The target is a MoaD/ThiS family protein from Tissierellia, possibly a single domain of it: MIKTKVRFASYLQEITGAWEEAWQISDGSNIYELIDKLIACYGKKLEDAIYGEDGEQRPGLRILLNGRDIRFLDDEKLVLSNGDIVLILPVLAGG

The starting antibody Fv, with heavy (H:) and light (L:) chains each numbered sequentially: VH: EVKLEESGGGLVQPGGSMKLSCAASGFKFREFTMDWVRQSPEKGLEWVAEIGTSSQNNAIHYAESVKGRFTVSRDDSKSSVYLQMNSLRAEDTGIYYCSGLDGAYWGQGTLVTVSA VL: QVVLTQSPGIMSASPGEKVTITCSASSSVKDIYWFQQKPGTSPKLWIYSTSLLHSGVPARFRGSGSGTSYSLTISRMEAEDAATYYCQQSSDTSFTFGGGTKLEIK

This is the structural model for those sequences.
Amino acid sequence: MIKTKVRFASYLQEITGAWEEAWQISDGSNIYELIDKLIACYGKKLEDAIYGEDGEQRPGLRILLNGRDIRFLDDEKLVLSNGDIVLILPVLAGG
Amino acid sequence: EVKLEESGGGLVQPGGSMKLSCAASGFKFREFTMDWVRQSPEKGLEWVAEIGTSSQNNAIHYAESVKGRFTVSRDDSKSSVYLQMNSLRAEDTGIYYCSGLDGAYWGQGTLVTVSA
Amino acid sequence: QVVLTQSPGIMSASPGEKVTITCSASSSVKDIYWFQQKPGTSPKLWIYSTSLLHSGVPARFRGSGSGTSYSLTISRMEAEDAATYYCQQSSDTSFTFGGGTKLEIK
């Protein structure tokens, strides 16, 4: 088991009731497996906040693994390690 | 509102030193990997350095062109990132930007001119 | 290190014309990011993860591509689209940029 922390910004914090939570997950799990567990815990409200009707992650929603957007990272870097910080946040239009 | 503000640029002779600062506000600075990117007419945009979050022990990477001469650092308590530049060369001349959230946030830049 | 080659270096387009700017990578990359820059301002994220428009970017912009070949397309040129466009890759710790394409309005 590895220990991670998940942080929820903006309106996501209203869904989860907390800014930060500790999560344990099996060794070798990736970020998407962690997101699946979060959705199982918090239900459709969280699922709708993350995914659009097409089942794809909403463009304005960023998921950061240790300060970098998971879209920016190579796929092999998406496997979680002990002590990882995951931040889920909306990014609104700048200017 | 997100704001990044670089400072510390100016005129410097080859071989000289200079320290740039970038002050951040409007977001949870400690949660983001930060980058320095520079721009010159000759080379366009060039990534210079990154510094990661505390969960990565502030891991640091440099562009090959600046390794051994530049040192990046951050102070999360001041929401600031720094670039110490030593042994400056004419090719280091350019506008230096700090950037966050993989290019979603940019400062206005600070000009560094290295000229004899 | 991955080298990004943008083409053309400079181009002009009349209002309403379709514009295509290309970004070729020396080896395969996962995704390309695009930045728009106007004189006297800092770069702005325009397209991220190859095809996703950053918030506030007009719908006439499109990003596409895979592997070593990527493009930014404007379906109908507007005067406000005149700018320099840069592509960027992030497949390793070396975050290289293309040389830029200066797009002018006729």

All structures and binding changes here are computed predictions, not measurements.

## Trial 1: Polar residues in CDR-H3

The first variant is H:Leu101Asn/H:Ala104Asp. In the starting design, our initial reference, H:Leu101 rests against the target's Arg62 and Leu64, while H:Ala104 only grazes Arg62.

Predicted affinity falls sharply, and the variant has no reliable binding pose. Losing a hydrophobic partner for Leu64 is a plausible cause, though the new aspartate could also be responsible.

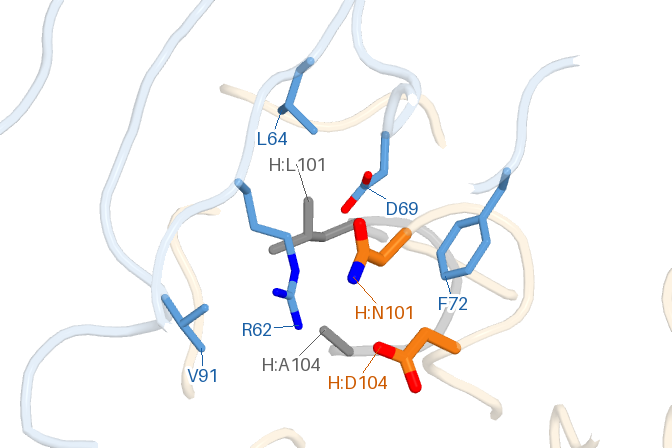
H:Leu101Asn/H:Ala104Asp near target Arg62 and Leu64, with old side chains in gray, new ones in orange and target residues in blue. The close-ups each come from a single predicted structure, whose polar contacts are dashed; the text counts only contacts that most of the models share.

## Trial 2: Arginine in CDR-L3

L:Ser90Arg replaces a small residue that sits against target Phe72 and hydrogen-bonds to its backbone.

The variant is expected to be a much weaker binder, with no dependable placement on the target. A long, charged side chain probably does not fit where serine tucks in beside the aromatic ring.

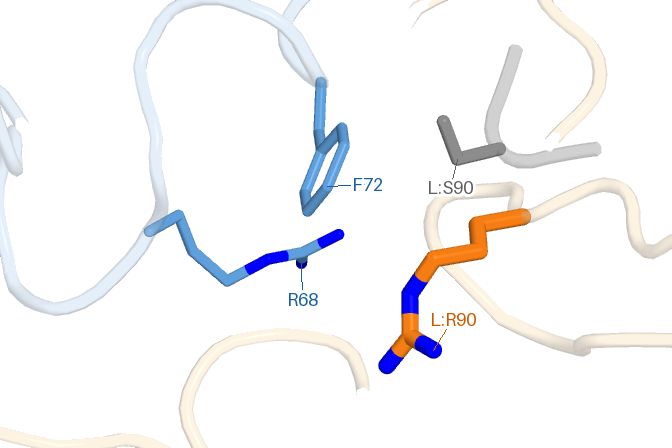
L:Ser90Arg with target Arg68 and Phe72.

## Trial 3: An amide in CDR-H2

Next comes H:Ser55Asn. The serine hydrogen-bonds to the target's Asn66 and lies against Ile85.

Predicted affinity rises substantially, and this variant becomes the reference. Asparagine keeps both interactions and adds a hydrogen bond to the backbone of target Gly83. Elsewhere, L:Tyr48 gains contact with target Arg62. The longer amide likely helps by bridging two target loops.

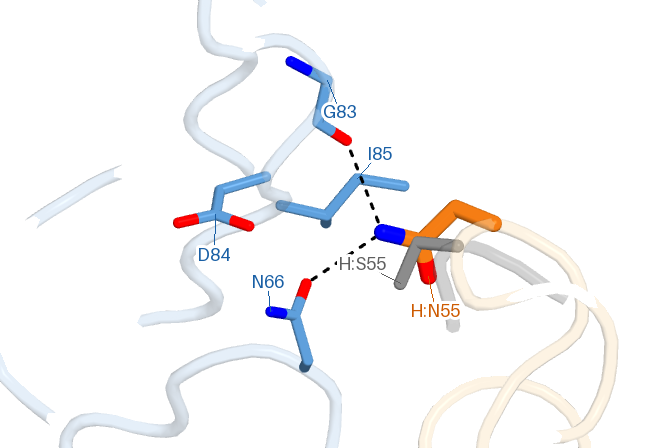
H:Ser55Asn with target Asn66, Gly83, Asp84 and Ile85.

## Trial 4: An isomer at H:101

H:Leu101Ile moves a branch in the CDR-H3 side chain that, in the current reference, contacts target Leu64 and Val91.

The swap is predicted to be strongly deleterious, leaving the binding pose uncertain. Isoleucine is about as large and hydrophobic as leucine, so shape seems to matter: branching next to the backbone may spoil the fit or alter the loop.

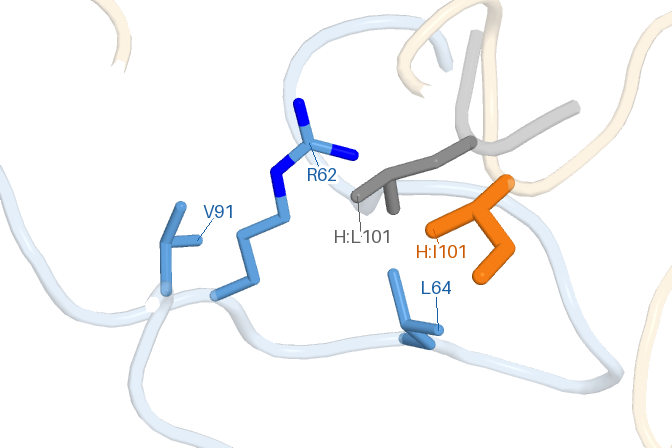
H:Leu101Ile beside target Arg62, Leu64 and Val91.

## Trial 5: A neutral residue at H:35

H:Asp35Gln removes the charge from a CDR-H1 residue that forms a salt bridge with target Arg68.

Predicted affinity is far lower, and no convincing complex emerges. In the reference, H:Asp35 joins H:Glu50 and H:Asp102 in an acidic cluster around that arginine. Glutamine can hydrogen-bond, but it is longer and uncharged, which probably disrupts the arrangement.

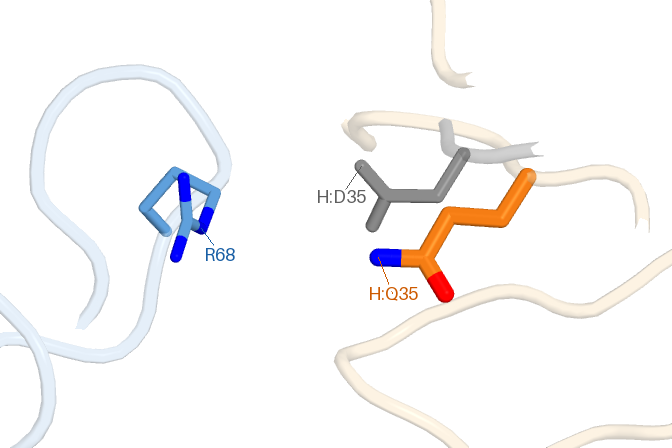
H:Asp35Gln and target Arg68.

## Trial 6: CDR-H3 and the light framework

This trial combines H:Leu101Trp/L:Tyr48Ile. The leucine touches target Leu64 and Val91. The framework tyrosine hydrogen-bonds to the backbone of target Pro59 and leans on Arg62 and Arg71.

Together they cause a large drop in predicted affinity, with no trustworthy pose to inspect. Tryptophan may be too bulky, and isoleucine cannot supply tyrosine's hydroxyl, but their effects cannot be separated.

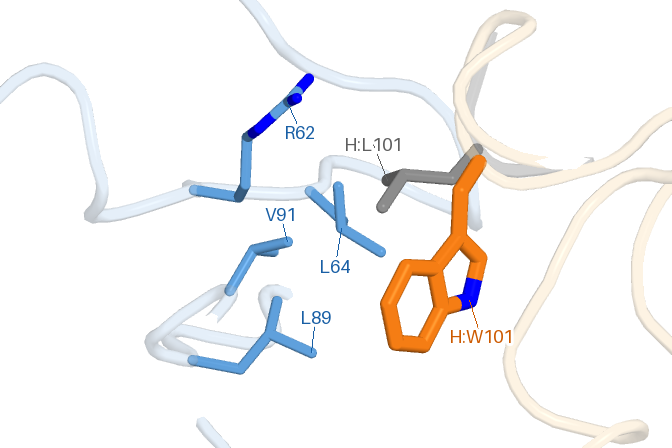
H:Leu101Trp, overlaid on the earlier design's pose, with target Arg62, Leu64, Leu89 and Val91.

## Trial 7: CDR-H2 and CDR-L3

In H:Gln56Glu/L:Ser90Tyr, the original glutamine contacts target Asn66, and the serine is the one hydrogen-bonded to the backbone of target Phe72.

A much weaker binder is expected. The glutamate now hydrogen-bonds to the target's Gly83 backbone, and H:Thr53 meets Asn66. The tyrosine touches target Phe72 and Leu73 but lacks serine's hydrogen bond. L:Tyr33 also loses its bond to the Phe72 backbone, while L:Tyr48 and L:Leu52 lose contact with target Arg71.

A bulky residue at L:90 may displace the light chain, consistent with trial 2, although the glutamate could share the blame.

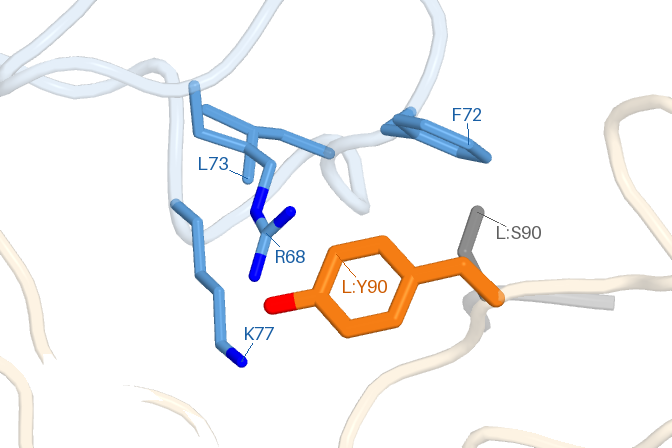
L:Ser90Tyr among target Arg68, Phe72, Leu73 and Lys77.

## Trial 8: A ring in CDR-L2

L:Leu52Tyr enlarges a side chain that nestles against the target's Pro59 and Arg71.

Predicted affinity falls steeply. The tyrosine touches the same residues, so the contacts do not explain the loss.

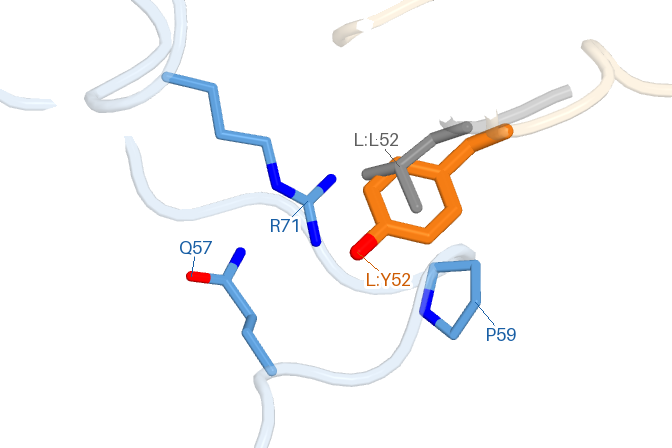
L:Leu52Tyr with target Gln57, Pro59 and Arg71.

## Trial 9: A ring in CDR-L1

L:Lys30Tyr replaces a lysine that forms a salt bridge with target Asp75 and hydrogen-bonds to the backbone of Ile70 and Leu73.

This is predicted to be highly deleterious, and the antibody finds no well-defined position. Lysine's flexible, positive tip suits a site of backbone carbonyls and a carboxylate, and a rigid, neutral phenol probably cannot satisfy them all.

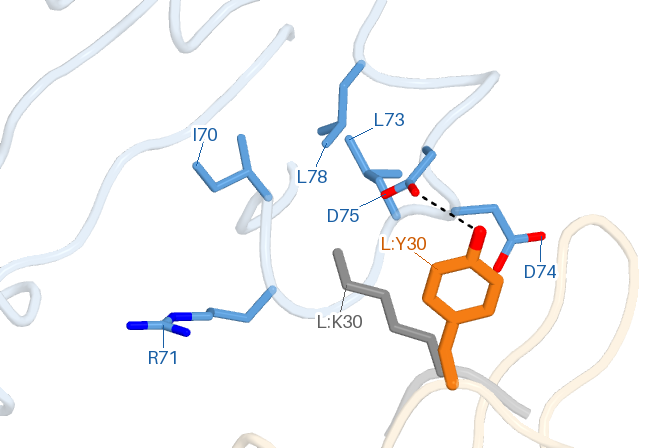
L:Lys30Tyr with target Ile70, Leu73, Asp75 and their neighbors.

## Trial 10: Two swaps in CDR-H2

H:Gly52Ser/H:Ser54Glu changes two residues that have no consistent contact with the target.

The variant is expected to be a stronger binder and takes over as the reference. H:Ser52 just brushes target Asn66, and H:Glu54 still has no stable partner, so direct contacts explain little. The pair might favor a useful loop conformation around H:Asn55, but neither swap can be credited alone.

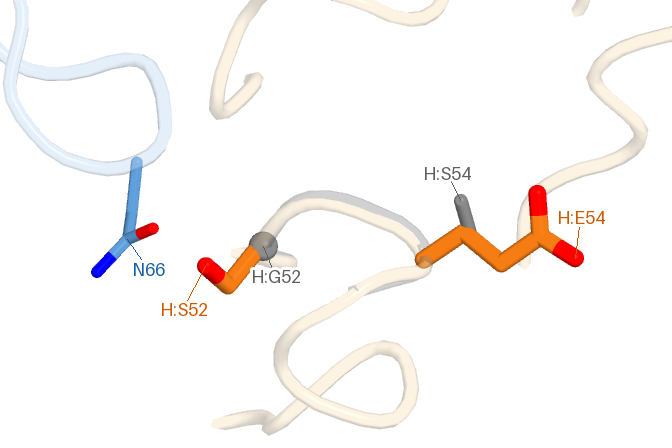
H:Gly52Ser/H:Ser54Glu near target Asn66.

## Trial 11: Methionine in CDR-H3

H:Asp102Met alters a well-connected residue. The aspartate contacts target Arg68 and Phe72, forms a salt bridge with that arginine and hydrogen-bonds to the backbone of Asp69, whose negative charge lies close by.

Predicted affinity is much lower, and the docking becomes unreliable. Any relief from repulsion by Asp69 appears to be outweighed by losing the salt bridge and hydrogen bond.

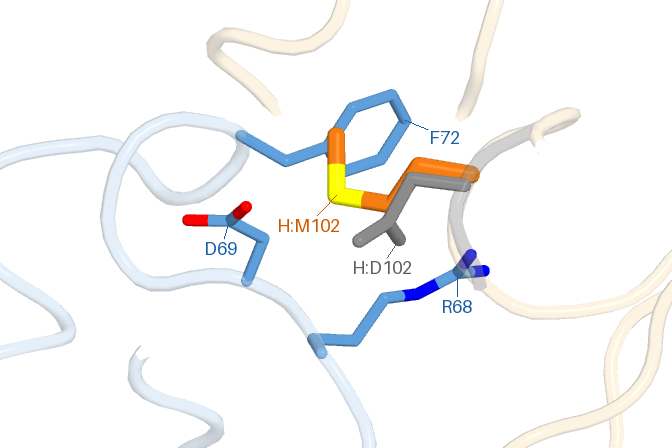
H:Asp102Met, overlaid on the earlier design's pose, with target Arg68, Asp69 and Phe72.

## Trial 12: An aliphatic residue at H:32

H:Phe32Ile removes a CDR-H1 ring that rests on target Leu64.

The swap is predicted to be neutral, and the reference keeps phenylalanine. Isoleucine makes only light contact with target Leu64 and Gly67, while H:Asp102 gains contact with Asp69. The ring itself seems dispensable, at least when another hydrophobic group replaces it.

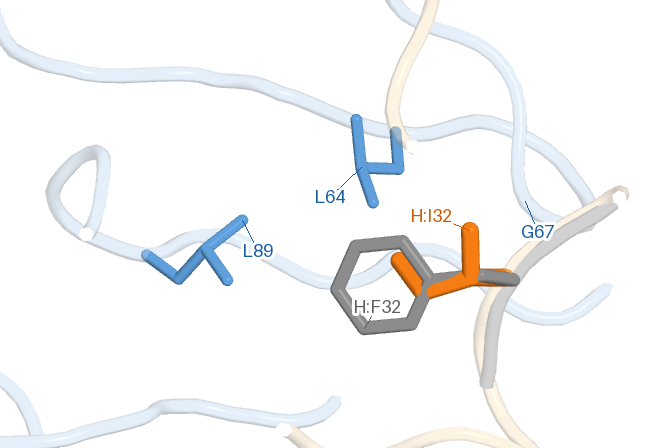
H:Phe32Ile with target Leu64, Gly67 and Leu89.

## Trial 13: Charges in CDR-H1 and CDR-L3

In H:Glu31Leu/L:Phe95Lys, the outgoing glutamate lies against target Arg7 and Leu87 and forms a salt bridge with the arginine. The phenylalanine contacts target Phe72.

Predicted affinity drops heavily, and no credible pose remains. One swap removes a charge pair and the other puts a charge in place of an aromatic contact. Either could account for the result.

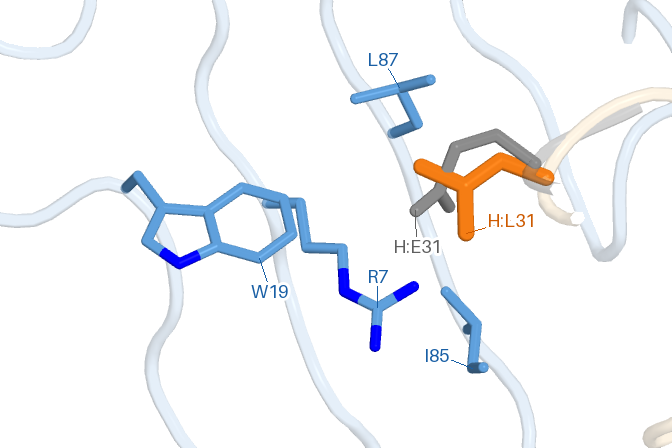
H:Glu31Leu with target Arg7, Trp19, Ile85 and Leu87.

## Trial 14: A shorter acid at H:31

H:Glu31Asp shortens the same partner of target Arg7 and Leu87 while keeping its charge.

Predicted affinity is essentially unchanged, so the reference stays. Aspartate retains the salt bridge but gives up the packing against both residues. Elsewhere, H:Leu101 gains contact with target Leu92, and L:Tyr48 loses contact with Arg62. This suggests that the charge pair matters more than side-chain length.

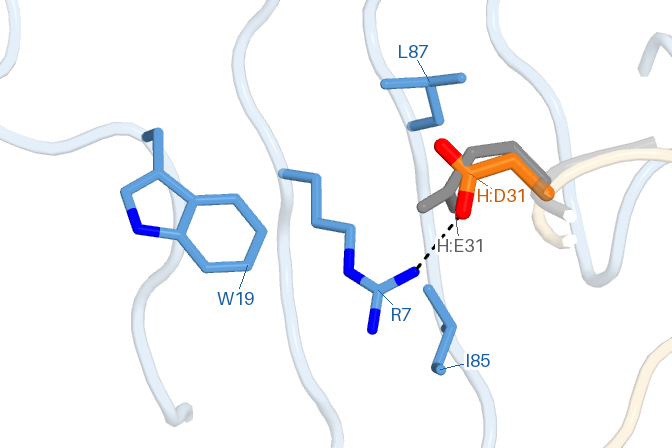
H:Glu31Asp with target Arg7, Trp19, Ile85 and Leu87.

## Trial 15: Threonine in the light framework

L:Tyr48Thr shrinks the residue that hydrogen-bonds to the target's Pro59 backbone and contacts Arg62 and Arg71.

The variant is expected to be a weaker binder and is not kept. Threonine only skims Arg62, and L:Tyr33 loses its hydrogen bond to the target's Phe72 backbone, although H:Leu101 gains a backbone hydrogen bond to Arg62. Threonine has a hydroxyl but probably lacks the reach, a limitation shared by the isoleucine in trial 6.

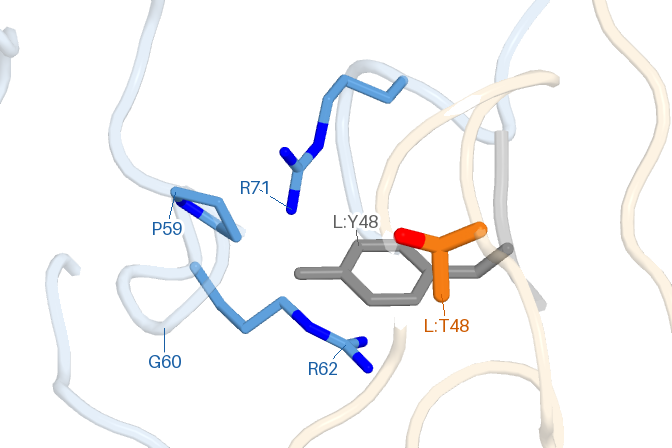
L:Tyr48Thr with target Pro59, Gly60, Arg62 and Arg71.

## The resulting design

The best design comes from trial 10 and carries H:Gly52Ser/H:Ser54Glu/H:Ser55Asn. Its interface is confidently modelled, and its predicted affinity is far higher than the starting design's.

Its sequence is: VH: EVKLEESGGGLVQPGGSMKLSCAASGFKFREFTMDWVRQSPEKGLEWVAEISTENQNNAIHYAESVKGRFTVSRDDSKSSVYLQMNSLRAEDTGIYYCSGLDGAYWGQGTLVTVSA VL: QVVLTQSPGIMSASPGEKVTITCSASSSVKDIYWFQQKPGTSPKLWIYSTSLLHSGVPARFRGSGSGTSYSLTISRMEAEDAATYYCQQSSDTSFTFGGGTKLEIK

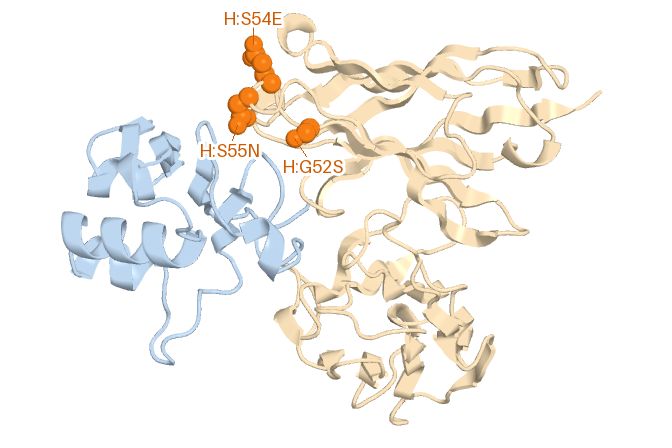
The whole final complex, with the target in pale blue, the binder in pale orange and side chains that differ from the start as orange spheres.

## What this target wants

The predictions favor complementary charges: acids at H:35 and H:102, alongside H:Glu50, for target Arg68; either acid at H:31 for Arg7; and lysine at L:30 for Asp75. Avoid neutralizing these pairs.

The hydrophobic contacts appear sensitive to shape. Leucine is preferred at H:101 against target Leu64 and at L:52 against Pro59 and Arg71, whereas H:32 accepts phenylalanine or isoleucine. Around target Phe72, the predictions support a small serine at L:90, with the rings of L:Tyr33 and L:Phe95 nearby. Avoid bulk at L:90 and a shorter side chain in place of framework L:Tyr48.

The predicted gains come from CDR-H2, where the favored combination is asparagine at H:55, linking target Asn66 and Gly83, together with the H:Ser52/H:Glu54 pair.